# Changing a minibinder against ribonuclease P protein

Target, the ribonuclease P protein component from Chromatiales: MPSLAFTRAQRLLKPEQFTRVFRTGRRRGDACFTVIATSGPGPSARLGLAVSKKVSKSAVQRNRIKRLVRESFRKHGADYGKLDIVVMARPGAAGCDNAALTNSIDTLLERTARLCDASRSS

Starting minibinder, 68 residues: MSDEELIKSLFKKYGIDEKIDKASRDELLDLLEKMLKEFKKEDNGEDGIEYFIEAAHDVLEKFKVKEQ

Modelled complex:
């Protein structure tokens, strides 16, 4: 089975895609992440991800955080519908182990999707 | 020029600190979009976009604080 989890079509890459999420999105956050999401054009959810050197100067640490976020999106993304999602790591993420990061991002994505789902039903 | 230096240069060029004080949120977002388009012309890849996204979020957070 080919992986459908993170194709180019599933990534937010264009400037207007990011600014639309910031302009219209619903936001949830904790010590590790800020998640912003809004309805997208489809057919599937798309992810934009930012883990900069402000979070950690270690490329290994930044890649660890990115992998855990992408894995959560890959596992659960089909359940979110047609959302455009931006995830930004916060400095607190670098101090968290994998279990804490996974719990944080799984929870935040689910909560943010529920906020957008309520809007979608109307 | 590094991605961070280019972003700082763009922010200075477009007067972002002044715009936080004077522009609406939508005007700031339009300006940040224009700046990101200009930033992407330099072929900066995904890492550069991540830096820009964080920098843009910081601007919007500063805007939110000033409205309080």
């Amino acid at each position: 089975m080919p992986s459908l989890a993170f194709t180019r079509a599933q990534r937010l890459l264009k400037p207007e895609q990011f600014t639309r999420v910031f302009r219209t999105g619903r936001r949830r956050g904790d010590a590790c992440f800020t998640v912003i999401a809004t309805s997208g054009p489809g057919p599937s959810a798309r992810l934009g991800l930012a883990v900069s050197k402000k979070v950690s100067k270690s490329a290994v640490q930044r890649n660890r955080i990115k992998r855990l976020v992408r894995e959560s999106f890959r596992k659960h993304g089909a359940d979110y519908g047609k959302l455009d999602i931006v995830v930004m790591a916060r400095p607190g993420a670098a101090g968290c182990d994998n279990a804490a990061l996974t719990n944080s991002i799984d929870t935040l994505l689910e909560r943010t999707a529920r906020l957008c789902d309520a809007s979608r039903s109307s | 020029m590094s991605d961070e230096e280019l972003i700082k240069s763009l922010f200075k060029k477009y007067g972002i600190d002044e715009k936080i004080d004077k522009a609406s949120r939508d005007e700031l977002l339009d300006l940040l979009e224009k700046m990101l388009k200009e930033f992407k012309k330099e072929d900066n890849g995904e890492d550069g976009i991540e830096y820009f996204i964080e920098a843009a979020h910081d601007v919007l957070e500063k805007f939110k604080v000033k409205e309080q």

The target site has a nonpolar patch (F18, F22, A50, M88) bordered by basic residues, including R23, R27, K54 and K66. Binder helix 4 covers the patch, while helix 3 runs past target P15, T19 and R23.

Every structure and binding outcome here is computed rather than measured. Each mutant is built from and compared with the template, meaning the best design so far.

## L29->I/L36->V/K40->N

Problem: Does this mutant gain or lose predicted affinity?

Solution: It loses a great deal. In the template, helix 3 residue L29 rests on target R23, L36 and K40 touch target P15, and K40 hydrogen-bonds to the target's L13 backbone. The mutant cannot be placed reliably, so its contacts offer no explanation.

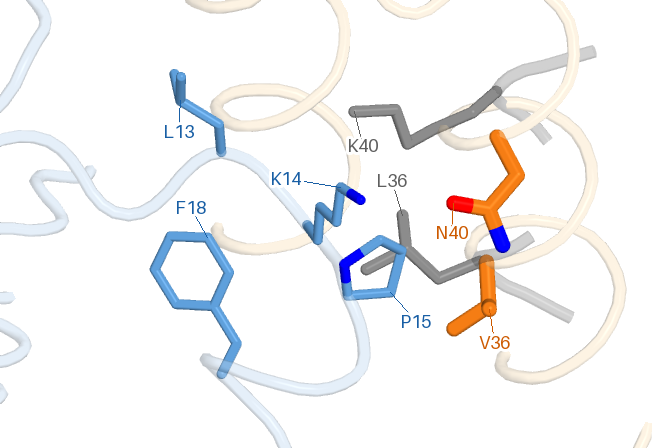
K40->N and L36->V near target L13, P15 and F18, with old side chains gray, new ones orange and target residues blue. Each close-up shows one of several predicted models, with close polar atoms joined by dashes; only those that persist from model to model count as bonds in the text.

## K40->F/I53->E

Problem: Rate these changes for predicted binding.

Solution: Very harmful, most likely. No dependable pose emerges. Binder I53 normally sits against target F18, F22, A50 and M88, where burying a charge is probably costly. Phenylalanine also lacks the hydrogen-bonding group of binder K40, so either change could contribute.

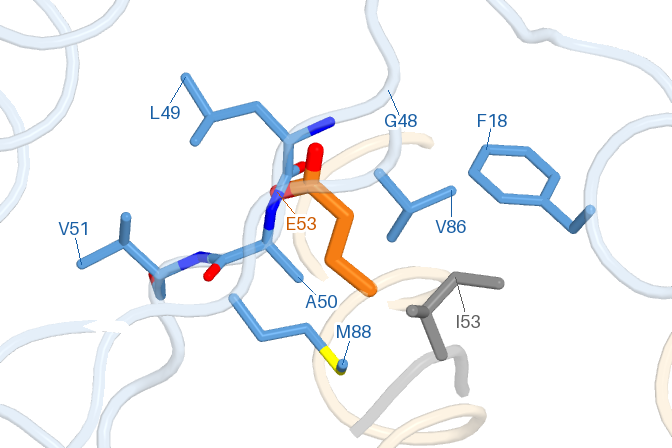
I53->E laid onto the template's pose, among target F18, A50 and M88.

## R25->N/L36->M/D58->M

Problem: Would this mutant be preferred for engaging the target?

Solution: No, the template is predicted to bind far better. Binder M36 reaches target F18 as well as P15, but N25 drops the hydrogen bond to the target's F22 backbone, and M58 loses the salt bridge to target K54. The polar losses may outweigh the added packing.

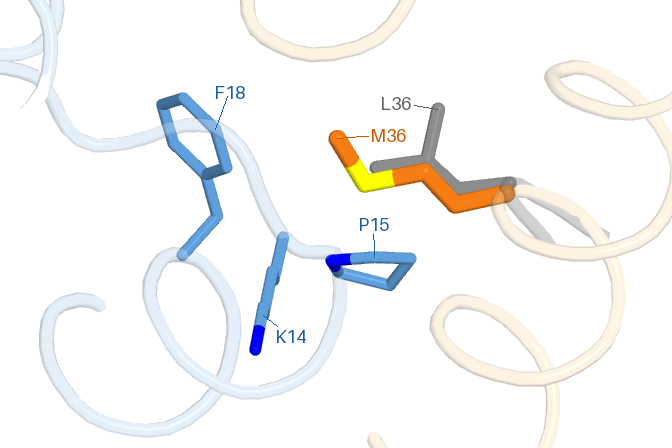
L36->M beside target P15 and F18.

## L29->I/E54->T

Problem: Is this pair harmful or helpful?

Solution: Neither, apparently: predicted binding is similar, and the template stays. Binder I29 touches target T19 as well as R23, while T54 gives up glutamate's hydrogen bonds to target S52. Either those bonds matter little or the extra packing compensates.

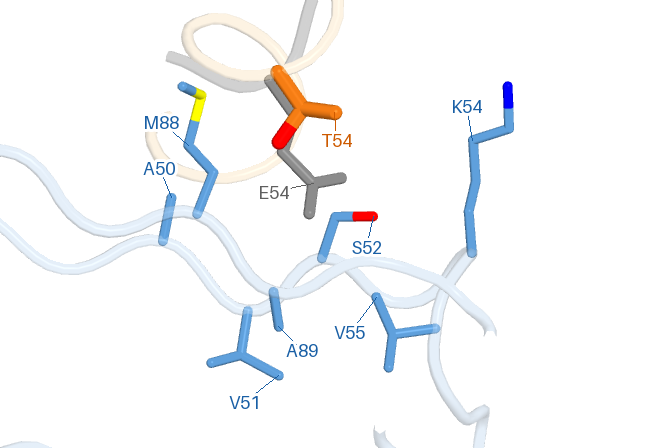
E54->T near target A50, S52 and M88.

## R25->H/E46->R/E54->R

Problem: Explain whether predicted affinity rises or falls.

Solution: It falls. Binder R46 replaces a salt bridge to target R11 with a positive charge near target R11 and R70, probably causing repulsion. Binder H25 loses the bond to the target's F22 backbone, and R54 bonds to the target's A89 backbone instead of S52.

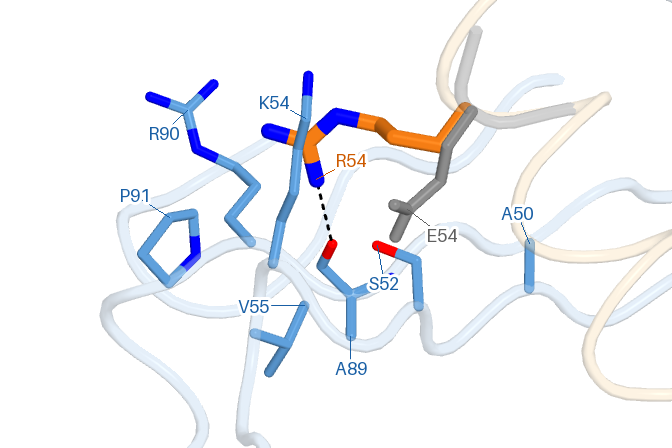
E54->R near target S52 and A89.

## E33->Y/E54->F/H57->K

Problem: How do these changes rate for modelled binding?

Solution: Strongly harmful, most likely. In the template, E33 and E54 hydrogen-bond to target T19 and S52 respectively, and H57 touches target M88. Two new rings might crowd the interface, but the mutant's placement is too uncertain to tell.

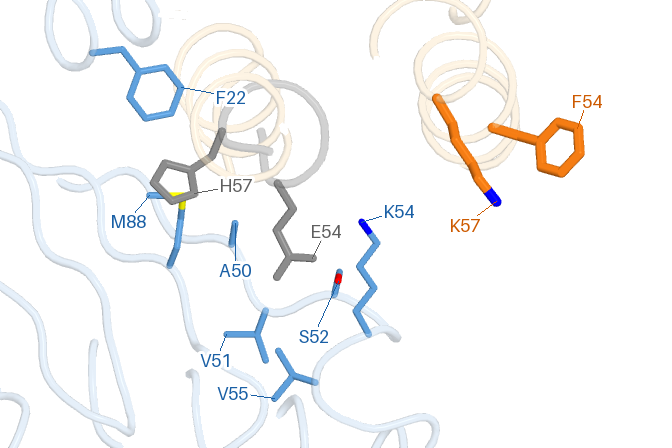
E54->F and H57->K laid onto the template's pose, near target F22, S52 and M88.

## E33->Y/E46->S/E54->W

Problem: Should this mutant be preferred over the template?

Solution: No, its computed binding is much weaker. The changes replace the acidic partners of target T19, R11 and S52 all at once. With no trustworthy pose, their effects cannot be separated.

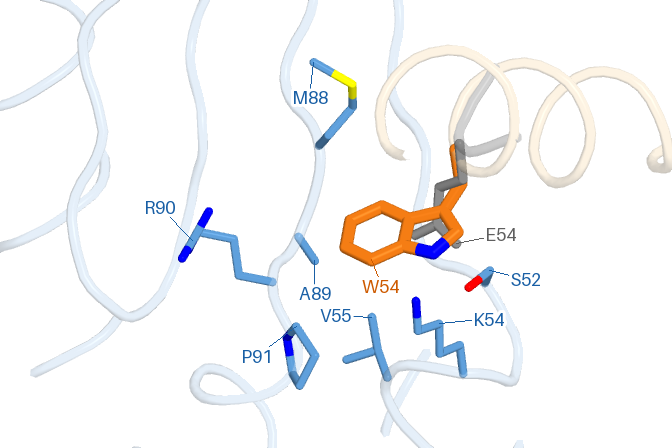
E54->W beside target S52, K54 and M88.

## E50->W/L60->V

Problem: Do these changes harm or help predicted binding?

Solution: They apparently do great harm. Binder W50 trades a salt bridge to target K66 for added packing on target F18, G48 and L49, while binder I53 loses target A50 and M88. The large ring may be crowding its neighbor. The shorter binder V60 also loses steady contact with target F22.

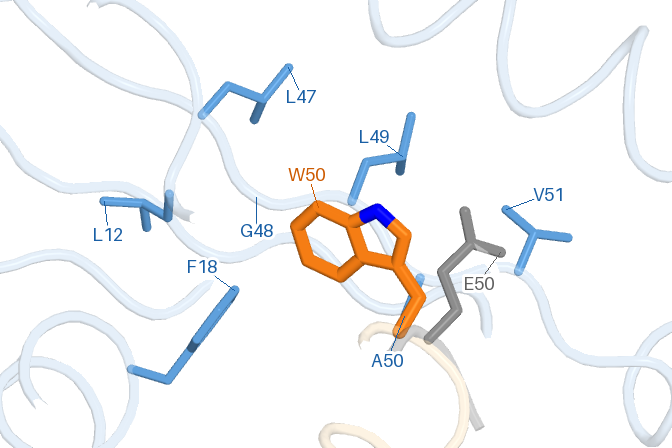
E50->W against target F18, G48, L49 and A50.

## E50->M/E54->H/K64->R

Problem: Is this mutant expected to gain or lose affinity?

Solution: It is expected to lose affinity. Binder M50 touches target L49 and A50 but cannot pair with target K66, and H54 hydrogen-bonds to the target's A50 backbone instead of S52. Binder R64 brings positive charge close to target R27, a plausible penalty.

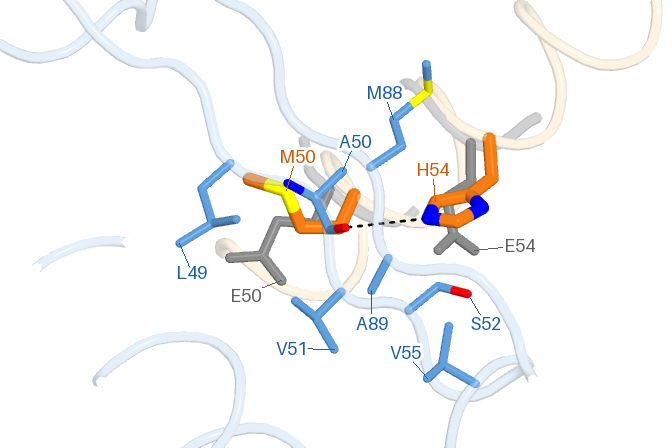
E54->H and E50->M near target L49, A50, S52 and M88.

## L36->M/D43->N/H57->W

Problem: Rate this combination for predicted binding.

Solution: Beneficial, most likely, and it becomes the template. Where binder H57 touches only target M88, W57 spans target F22, R27, I36 and M88. Binder M36 adds target F18, while the binder's loop residue N43 makes no lasting contact. Broader nonpolar coverage probably explains the gain, though no change is tested alone.

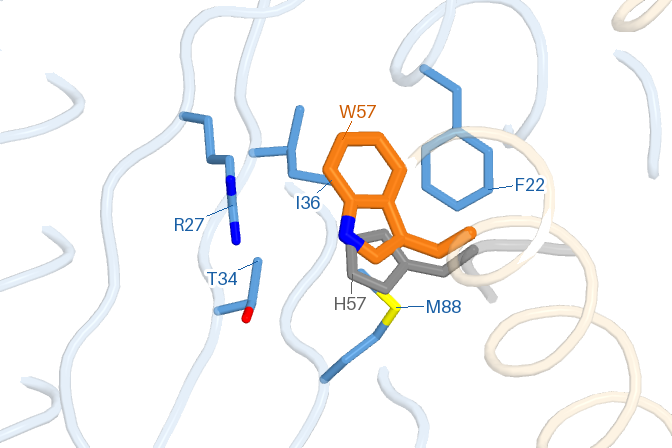
H57->W among target F22, R27, I36 and M88.

## E46->D/E50->R/E61->T

Problem: Is this set harmful or helpful?

Solution: Very harmful, according to the prediction. Binder D46, R50 and T61 lose the salt bridges to target R11, K66 and R27 respectively. Arginine also sets a positive charge beside target K66, so a poorer charge match is the likely cause.

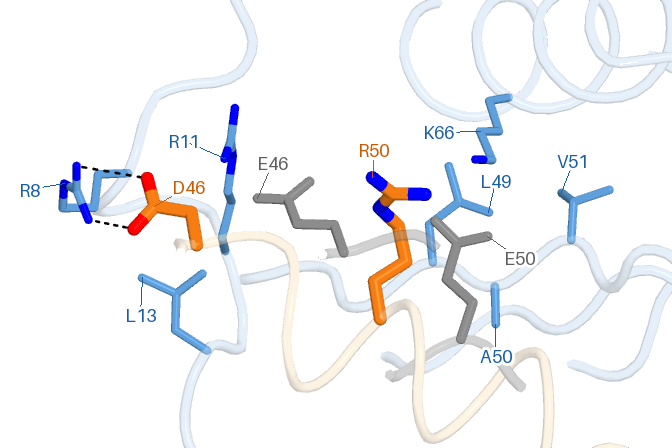
E50->R and E46->D near target R11 and K66.

## I53->F/A56->I/W57->V

Problem: Explain whether this mutant gains or loses modelled affinity.

Solution: It loses modelled affinity. Binder F53 adds target V86, but V57 keeps only target M88, and I56 finds no steady partner. The binder shifts and its salt bridges rearrange. A larger residue at 53 seems unable to make up for the missing tryptophan.

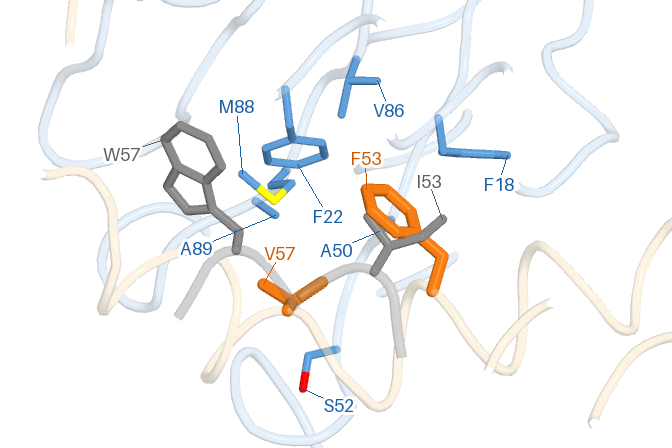
I53->F and W57->V near target F18, F22, V86 and M88.

## E33->V/E50->D/I53->F

Problem: How would you rate these changes for computed binding?

Solution: Severely harmful, most likely. Binder V33 cannot keep glutamate's hydrogen bond to target T19, D50 has less reach toward target K66, and F53 adds bulk over the nonpolar patch. No reliable pose shows which matters.

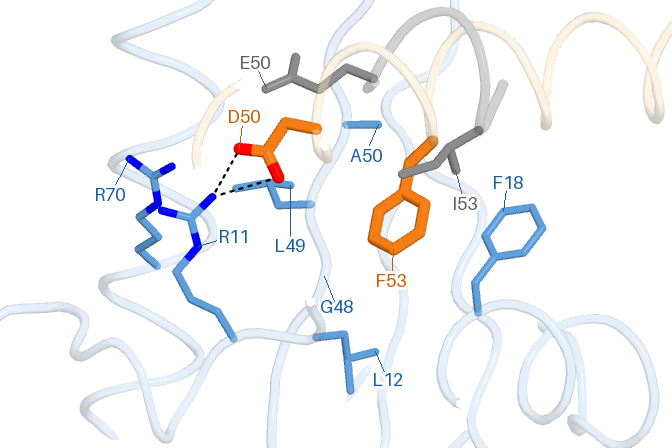
E50->D and I53->F near target F18, L49 and A50.

## I49->M/E50->S/K64->E

Problem: Would this mutant be preferred for engaging the target?

Solution: Yes, it is predicted to bind better and becomes the template. Binder E64 turns a like-charge encounter with target R27 into a salt bridge. The small S50 fits against target A50 and S52 and keeps the bond to the target's V51 backbone. Target K66 loses binder E50 and D47 but gains binder E46, which leaves target R11. Binder position 49 has no steady contact before or after. Charge matching plausibly helps, but the credit is shared.

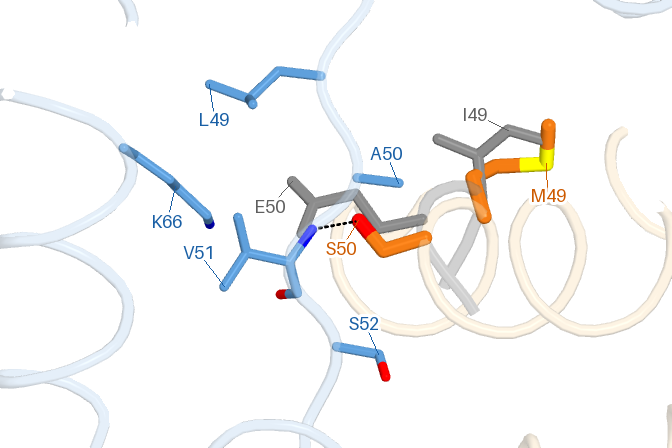
E50->S and I49->M near target A50, V51, S52 and K66.

## A55->S/D58->E

Problem: Is this pair harmful or helpful to predicted binding?

Solution: Helpful, apparently, and both changes enter the template. Neither old residue holds the target steadily, whereas binder S55 hydrogen-bonds to target K54 and E58 forms a salt bridge with it. An added hydroxyl and a longer acid seem to bring that lysine within reach.

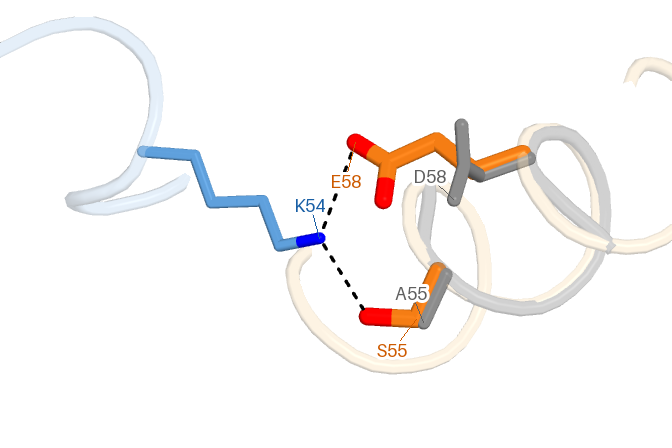
D58->E and A55->S beside target K54.

## E4->K/K22->N/E54->T

Problem: Does this mutant gain or lose predicted affinity?

Solution: Neither; it is roughly conserved, and the template stays. Binder positions 4 and 22 make no steady contact. Binder T54 gives up the hydrogen bonds to target S52 and rests on target M88, suggesting that those bonds are replaceable.

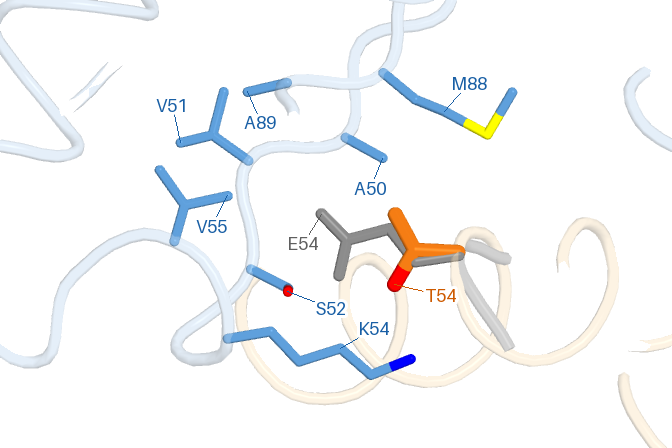
E54->T near target S52, K54 and M88.

## E33->D/D47->S/Y51->H

Problem: Rate these changes for expected binding.

Solution: Harmful, most likely. The shorter binder D33 keeps its bond to target T19 but loses target P15. Binder S47 gives up a salt bridge to target R62, H51 loses target S52, and S55 no longer bonds to target K54. Several small losses may add up.

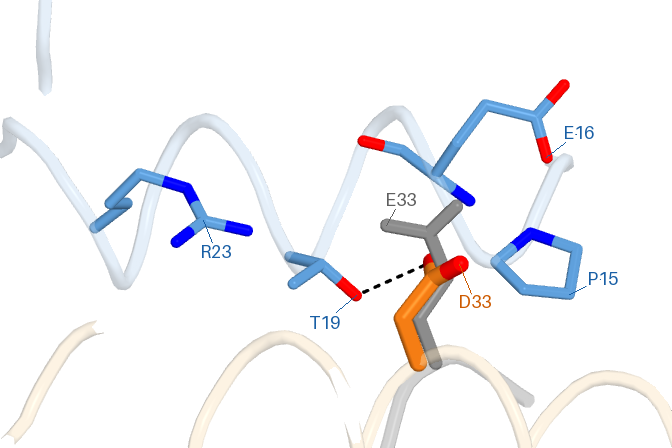
E33->D beside target P15, E16 and T19.

## D17->Y/E54->T

Problem: Would this mutant be preferred over the template?

Solution: No; neither is predicted to bind better, so the template stays. Binder position 17 has no steady partner either way, and T54 again exchanges bonds to target S52 for contact with target M88.

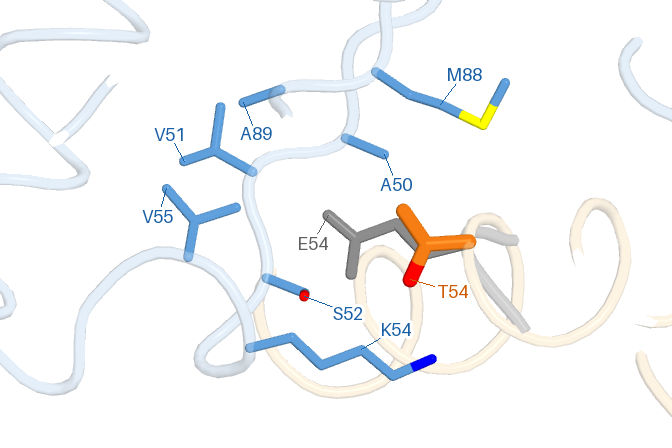
E54->T beside target A50, S52 and M88.

## What this target wants

The best design overall: MSDEELIKSLFKKYGIDEKIDKASRDELLDLLEKMMKEFKKENNGEDGMSYFIESAWEVLEKFEVKEQ

It carries L36->M/D43->N/I49->M/E50->S/A55->S/H57->W/D58->E/K64->E. Its modelled interface is confident, and its predicted binding is far better than the starting design's.

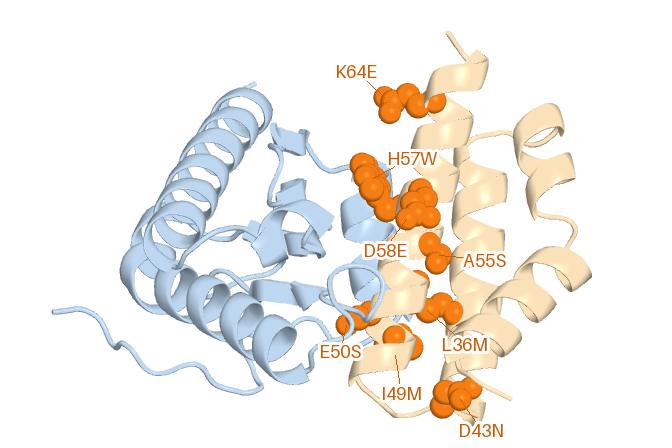
The final complex, with the target pale blue, the binder pale orange and side chains that differ from the start as orange spheres.

The predictions favor a nonpolar center on helix 4, with binder I53, a broad W57 and L60 covering target F18, F22, I36, A50 and M88. Around it they favor acids facing the target's bases: binder E46 with target K66 and R70, D47 with R62, E58 with K54, and E64 with R27. Serine suits binder positions 50 and 55, and position 54 accepts glutamate or threonine.

On helix 3, the favored design holds target R23 with binder D26, L29 and D30, and the nearby target backbone with R25. Binder E33 bonds to target T19 and joins M36, K37 and K40 around target P15.

The predictions disfavor mutants with positive charge at binder positions 46, 50 or 64, a charge at 53, bulky residues at 50 or 54, or shorter side chains at 33, 57 or 60. Because every mutant combines changes, these preferences for individual positions remain inferences.